Side-chain requirements for an antibody Fv against a phage tail assembly chaperone-like protein

The site on this phage tail assembly chaperone-like domain-containing protein posed a problem of mixed chemistry. Its helices and an adjoining loop placed arginines and aspartates beside leucine, tryptophan and cysteine, so a binder had to accommodate both charges while covering nonpolar surface. All structures and binding outcomes here came from computed predictions, not measurements.

Target sequence: MTDAEIAEATSSEDVSPFDNLIGELRESRNAKLQQTDWMTCSDSPTMTDEWRTYRQALRDITQNLQTVDDVKSVTWPTKPE

Starting Fv: VH: EVQLVESGGGLVQPGGSLRLSCAASGFTIGNSIIHWVRQAPGKGLEWVGLIVPGRDKIIYDPKFQDRATISADNSKNTAYLQMNSLRAEDTAVYYCARLYAESLDYWGQGTLVTVSS VL: DIQMTQSPSSLSASVGDRVTITCRASRDIYGELNWYQQKPGKAPKVLIYYADNLQEGVPSRFSGSGSGTDYTLTISSLQPEDFATYYCLQLGSGPNTFGQGTKVEIK

Folding the sequences together gives this model.
């Protein structure tokens, strides 16, 4: 039984500190995706494998995050040259 | 809050022209990608084209390329779709939408173009 | 000039049913496929981007899957508010292309 299961069972709040941090992380991730959205308009598959890998890492940045500390310790992927 | 508002629709005779506007607020179109999509009454969505104003890139569906012109005016934060040589089959609601982080996340309400003799 | 074949064109289902809608591209679109929901008189609303990513604010009963040419939208437990028409959109190659739509009716 996780701490999250216990907290959910006893909480009446709609938004947690974790949910706020995840929201902020998604906004930051979306802004980084937006910076490279123009590459999809240059005709696929002209986007390089390095840029595809970068964008996939951005899409995945929120996976397997369960705690506040998980969110705070994410490592951003490095933008290709 | 992000908004897109289309305008410029109306009743047009066959062979006529219309210029549709997509006024944006809450974001800068010069940093964005704007798509044009239409929908004939009772029919599905049809992609018309897009503009990337910051990179001078415009892509059309080939069926519209001879008679459509997409443009943008960054000082007015507005994108445009000019349609010429209109036909009855061009009767549709015309939408603009923003591509942001891989999706068309905000759409306007649409503007109706009716081509009728 | 990618053709998108969406099926079925319409379906009727009961609340609580699992609903599956498919799109097939005429060639590889590299996972660059979105799913949209449209209710009568309204603009479309994005549900899924890049094949399987849930848009923020969309209920978790919606999910996407697929790669290459074959993509699927699933509604795990249909709700009354899910009465709508669903479209896929490919952004993977050339001019973008919508599927022809799937109308979902609640019994």

Numbering ran sequentially along each chain rather than following an antibody scheme, and binder residues are marked VH or VL. Each design was made from and compared with the reference, the best design up to that point, initially the starting Fv.

The first design combined VH K57N and VH I59T in CDR-H2, where both original residues lay against target Cys41. Predicted binding deteriorated. VH Thr59 hydrogen-bonded to the Cys41 backbone, but VH Asn57 made no lasting contact. In this setting, the new bond probably did not repay the lost packing.

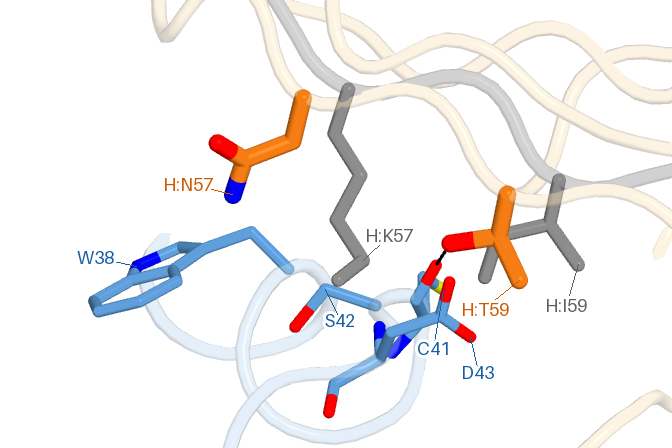
VH I59T and K57N are shown with target Trp38, Cys41, Ser42 and Asp43, with old side chains gray, new ones orange and target residues blue. These views use one predicted model apiece and draw its polar contacts as dashes; the text goes by what most predictions agree on, which may be fewer bonds.

VH K57V replaced the same lysine beside target Cys41, while VL E32T removed a glutamate paired with target Arg52. Versus the reference, this design was predicted to be the weaker binder. It could not be placed reliably on the target. Threonine cannot form a salt bridge, a plausible cost, though either substitution could have been responsible.

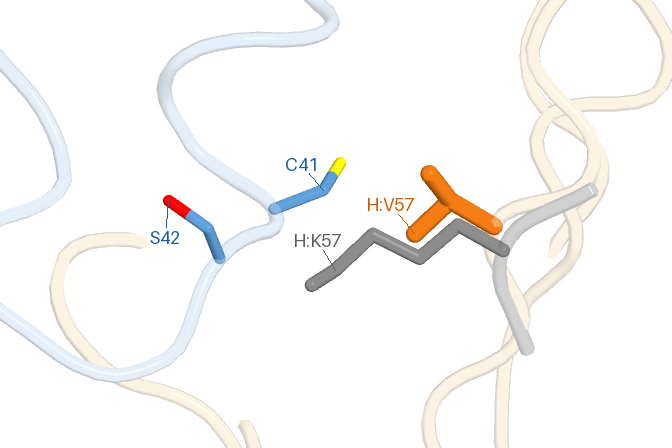
VH K57V is shown with target Cys41 and Ser42.

VH R55Y changed a residue resting on target Trp38, and VL Y30F one that grazed target Arg52. The modelled hold on the target was looser. VH Tyr55 still lay against Trp38, while VL Phe30 had no persistent contact. These small differences did not explain the decline.

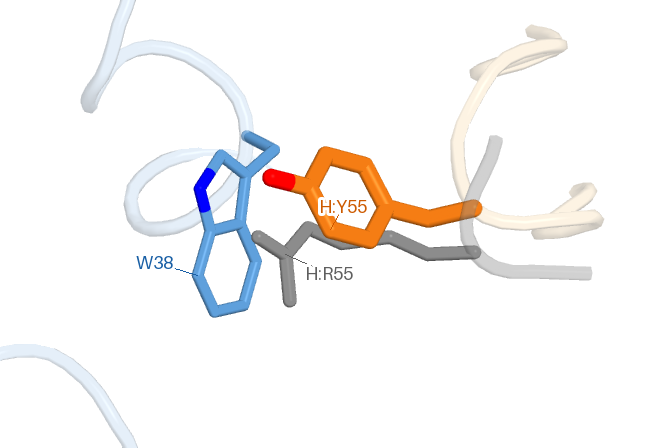
VH R55Y is shown with target Trp38.

VH Y100H altered a CDR-H3 tyrosine lying against target Asn30 and Gln34, and VL G92N a glycine without regular contact. Carrying both, the binder was impaired in predicted binding. No dependable pose emerged. Histidine may have covered the helix less well, or the light-chain loop may have needed glycine's flexibility.

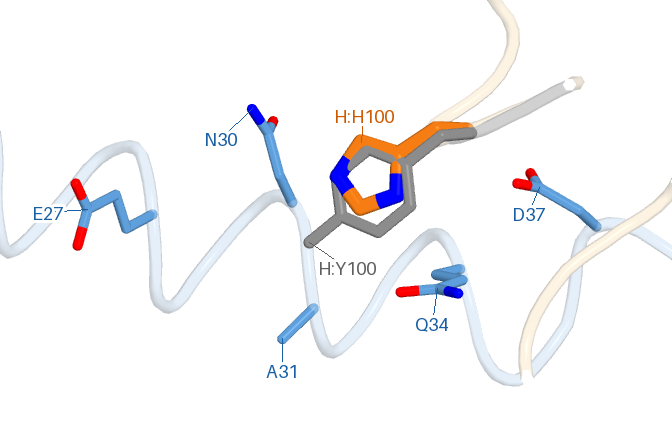
VH Y100H is shown with target Glu27, Asn30, Ala31, Gln34 and Asp37.

The next design paired VH L99I with VH E102T. VH Leu99 rested on target Asp37. VH Glu102 lay against target Leu33, formed salt bridges with target Arg55 and Arg59, and hydrogen-bonded to Asp37 through its backbone. Computed binding deteriorated sharply, and the model gave no trustworthy arrangement. Leaving the arginines without their acidic partner was a likely cause, although the branching of isoleucine could also have disturbed the loop.

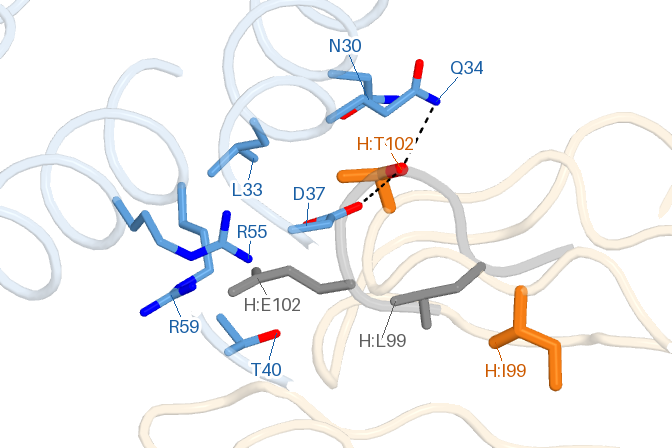
VH E102T and L99I are shown with target Asn30, Leu33, Gln34, Asp37, Thr40, Arg55 and Arg59.

VH E102I replaced that arginine-pairing glutamate, and VL Y30S shortened the tyrosine at the edge of target Arg52. This design was predicted to be a much weaker binder than the reference. Its position on the target was unresolved. Isoleucine might suit target Leu33, but it offers the arginines neither charge nor hydrogen bonds.

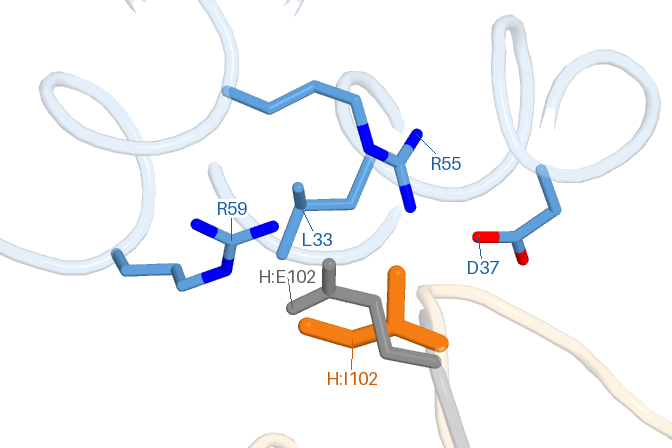
VH E102I, with the variant laid onto the earlier design's pose, is shown with target Leu33, Asp37, Arg55 and Arg59.

VH A101P, VH E102R and VL Y50F were then combined. Next to the glutamate, VH Ala101 fitted against target Asn30 and Leu33 and made a backbone hydrogen bond to target Asp37, while VL Tyr50 lay on target Arg59. The predicted hold was far looser, with no reliable pose. Proline lacks a backbone NH to donate, and arginine would face like charges, so either VH substitution could have been disruptive.

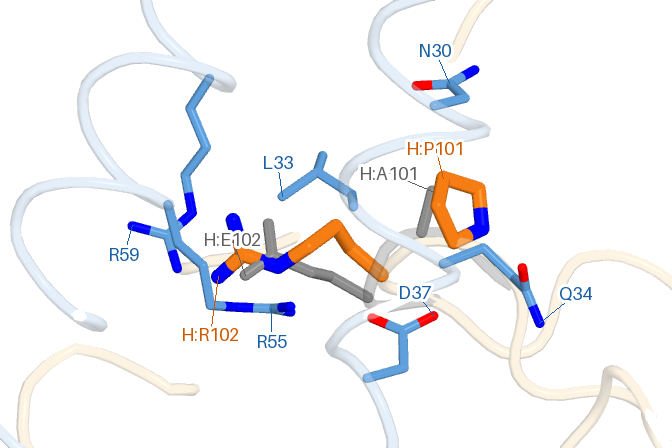
VH E102R and A101P, with the variant laid onto the earlier design's pose, are shown with target Asn30, Leu33, Gln34, Asp37, Arg55 and Arg59.

VH R55H and VL Y30E changed the arginine on target Trp38 and the tyrosine skimming target Arg52. With this pair, the binder was improved in predicted binding and became the reference. VH His55 kept the Trp38 contact, and VL Glu30 formed a salt bridge with Arg52 as VL Glu32 lost its own. VH Lys57 also gained a hydrogen bond to target Ser42. Better charge pairing or the reduced positive charge may have helped, but the substitutions were not tested separately.

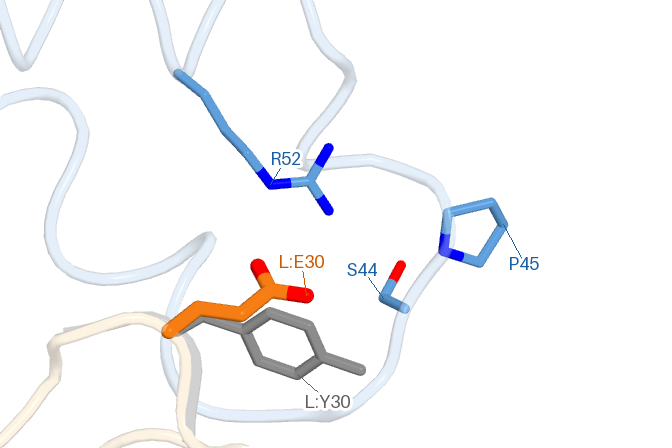
VL Y30E is shown with target Ser44, Pro45 and Arg52.

VH A101M enlarged the alanine against target Asn30 and Leu33, and VL S93E changed a serine with no sustained contact. Modelled binding deteriorated greatly. No credible complex was obtained. Methionine may have been too large for a position where the loop backbone approached target Asp37, though the added charge could also have contributed.

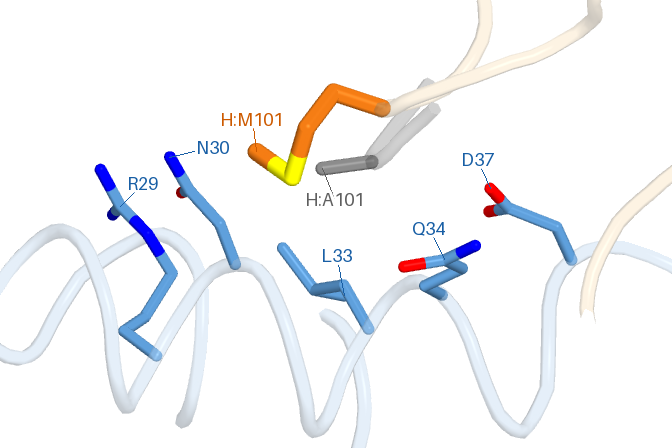
VH A101M is shown with target Arg29, Asn30, Leu33, Gln34 and Asp37.

VH Y100R replaced the tyrosine on target Asn30 and Gln34, and VL N53G an asparagine that only brushed target Arg59. This design was predicted to bind about as well as the reference, which was retained. VH Arg100 preserved the packing, hydrogen-bonded to Gln34 and formed a salt bridge with target Glu27, while VL Gly53 made no regular contact. A long side chain apparently could substitute for the ring, but the added polar bonds brought no net gain, perhaps because water competed for them.

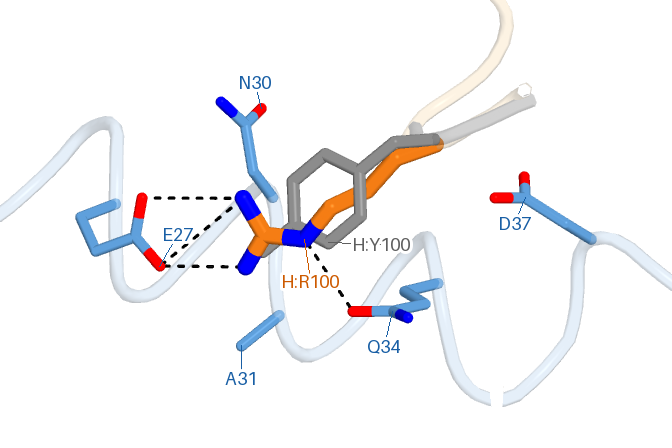
VH Y100R is shown with target Glu27, Asn30, Ala31, Gln34 and Asp37.

VH N31D, VH H55Y and VH E102S altered, respectively, a residue with a backbone hydrogen bond to target Gln34, the histidine on target Trp38, and the partner of target Arg55 and Arg59. The computed hold was much looser than that of the reference. The binding geometry was uncertain. Short, neutral serine probably could not replace the glutamate, although the other substitutions were not ruled out.

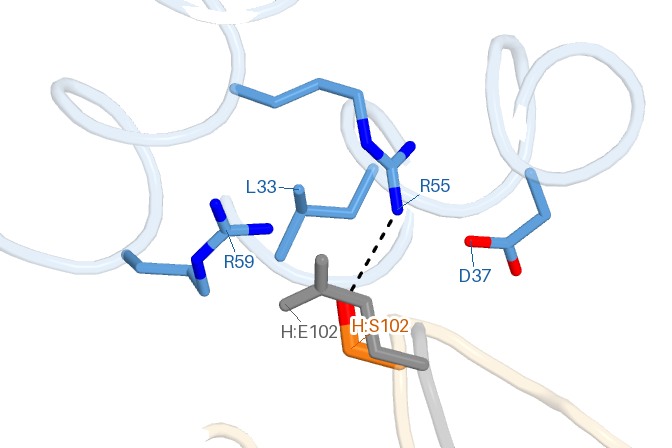
VH E102S is shown with target Leu33, Asp37, Arg55 and Arg59.

VH Y100M and VH E102N changed the tyrosine covering target Asn30 and Gln34 and the glutamate engaging the arginines. So substituted, the binder was severely impaired in predicted binding, and no pose could be trusted. Asparagine can hydrogen-bond but is shorter than glutamate and uncharged, suggesting that polarity alone was insufficient. The effect of methionine could not be separated.

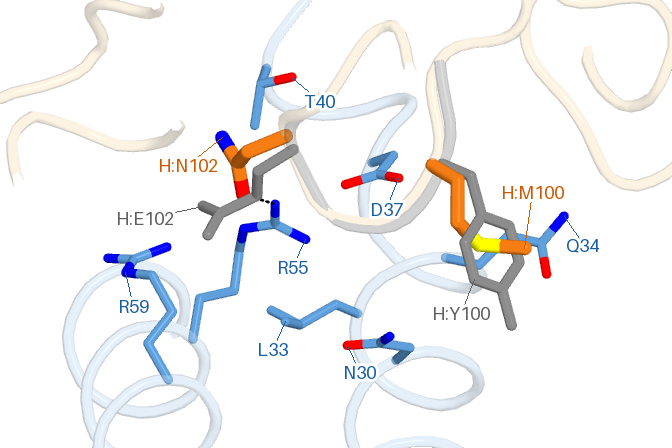
VH E102N and Y100M are shown with target Asn30, Leu33, Gln34, Asp37, Thr40, Arg55 and Arg59.

VH L99F enlarged the residue on target Asp37, while VH Y100N shortened the one on target Asn30 and Gln34. Predicted binding deteriorated steeply. The Fv found no well-defined placement, even with VH Glu102 intact. Crowding near Asp37, reduced coverage of the helix, or both may have unseated the loop.

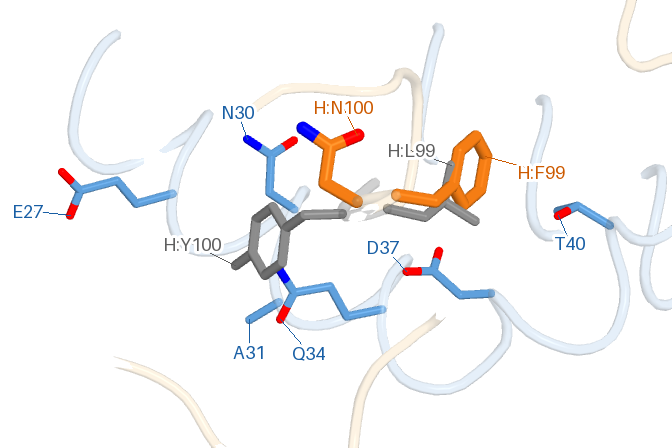
VH Y100N and L99F are shown with target Glu27, Asn30, Ala31, Gln34, Asp37 and Thr40.

VH K57D, VH E102R and VL N53P replaced the lysine bonded to target Ser42, the glutamate paired with target Arg55 and Arg59, and the asparagine near Arg59. Versus the reference, this was expected to be the weaker binder. It adopted a different pose, in which VH Arg102 paired with target Asp19 and touched Ile22. VH Asp57 met target Ala31, paired with Lys32 and hydrogen-bonded to Gln35, while VL Pro53 had no stable contact. The reversed charges apparently suited another surface, without making up for the original interface.

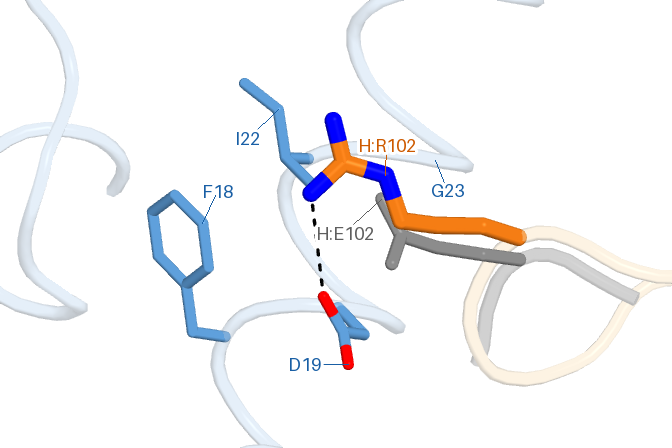
VH E102R, with the old binder laid onto the new pose, is shown with target Phe18, Asp19, Ile22 and Gly23.

VH Y100F and VH A101P changed neighbors that together covered target Asn30, Leu33 and Gln34, with the alanine backbone bonded to target Asp37. The predicted hold was far looser. Both new residues kept their packing, but the backbone bonds to Asp37 from VH positions 101 and 102 disappeared. VH Ile33 also lost target Cys41, and VH Lys57 its bond to target Ser42. Proline's missing NH was the likelier cause, suggesting that packing could not compensate for these backbone bonds.

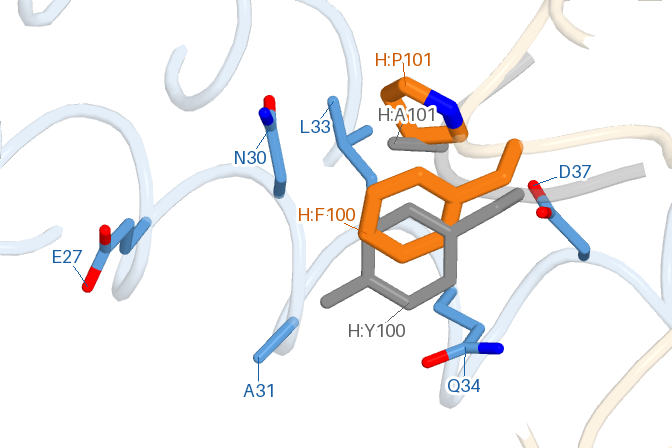
VH A101P and Y100F are shown with target Glu27, Asn30, Ala31, Leu33, Gln34 and Asp37.

Another design combined VH V52A, VH I59T and VL G94P. In the reference, VH Val52 touched target Cys41, VH Ile59 touched Cys41 and Ser42, and VL Gly94 had no consistent contact. Carrying all three, the binder was improved in predicted binding and became the reference. VH Ala52 only grazed Cys41, VH Thr59 hydrogen-bonded to its backbone, and VL Pro94 settled against Cys41 and Ser42. Proline may have supplied the packing that isoleucine gave up, which would explain why I59T fared differently here than in the first design.

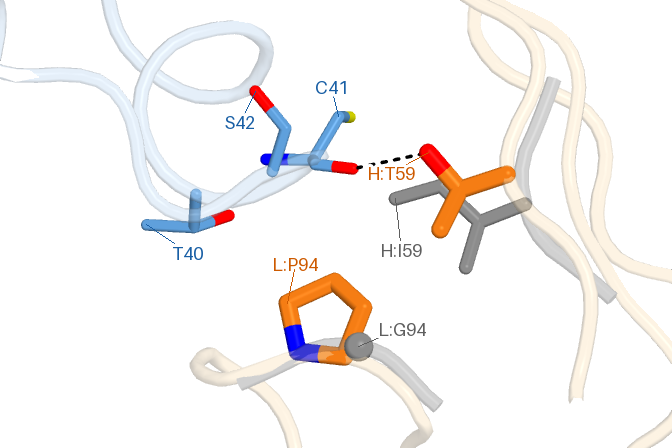
VH I59T and VL G94P are shown with target Thr40, Cys41 and Ser42.

VH K57N was then paired with VL Y50F. The lysine now rested on target Trp38, and the tyrosine on target Arg59. Computed binding improved, and both substitutions were kept. VL Phe50 maintained the Arg59 contact, suggesting that the hydroxyl was dispensable. VH Asn57 lay against target Cys41, a contact it had lacked in the first design. Its reshaped surroundings may have favored the shorter side chain, though neither substitution could be credited alone.

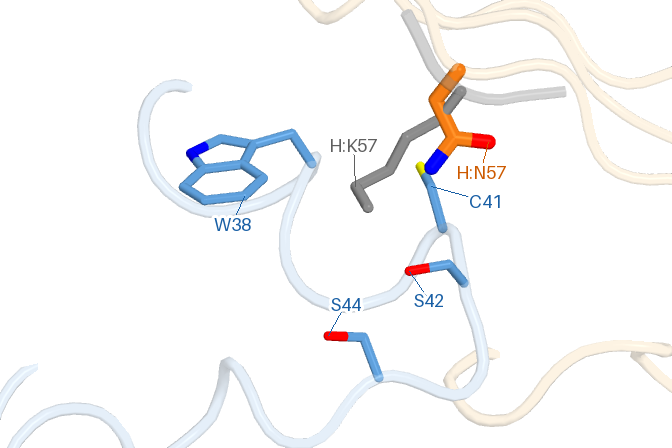
VH K57N is shown with target Trp38, Cys41, Ser42 and Ser44.

This design was the best overall, with a confidently modelled interface and far better predicted binding than the starting Fv. It carried VH V52A, R55H, K57N and I59T with VL Y30E, Y50F and G94P.

Final Fv: VH: EVQLVESGGGLVQPGGSLRLSCAASGFTIGNSIIHWVRQAPGKGLEWVGLIAPGHDNITYDPKFQDRATISADNSKNTAYLQMNSLRAEDTAVYYCARLYAESLDYWGQGTLVTVSS VL: DIQMTQSPSSLSASVGDRVTITCRASRDIEGELNWYQQKPGKAPKVLIYFADNLQEGVPSRFSGSGSGTDYTLTISSLQPEDFATYYCLQLGSPPNTFGQGTKVEIK

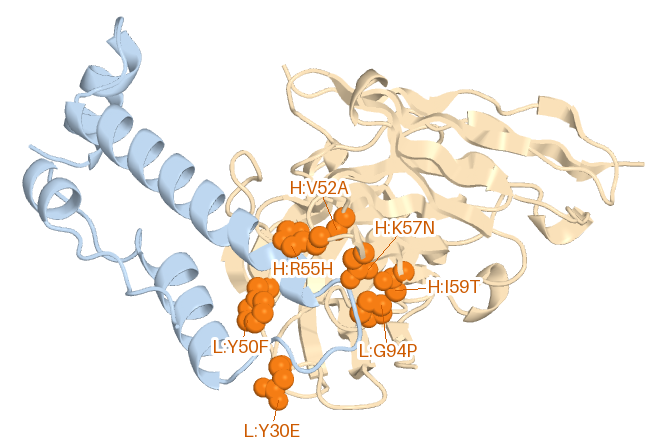
The whole final complex is shown with the target pale blue, the binder pale orange and side chains that differ from the start as orange spheres.

Overall, the predictions favored an intact CDR-H3 core: glutamate at VH 102 for target Arg55 and Arg59, a small residue with a free backbone NH at VH 101 for target Asp37, and leucine at VH 99. VH 100 accepted tyrosine or arginine across target Asn30 and Gln34. Around target Cys41, the preferred combination was nonpolar packing from VH Ile33, VH Leu50 and VL Pro94, with compact VH Ala52 and Asn57 and a hydrogen bond from VH Thr59 to the target backbone. Rings at VH 55 (histidine) and VL 50 (phenylalanine) covered target Trp38 and Arg59, while VH Asn31 and VL Tyr49 hydrogen-bonded to target Gln34 and Arg29. The salt bridge from VL Glu30 to target Arg52 was not among the final contacts, so its value was less certain.

The predictions argued against neutral or positive residues at VH 102, proline or bulk at VH 101, and giving up packing around target Cys41 without replacing it. Because substitutions were always made in groups, these preferences remained inferences, best supported at VH 102.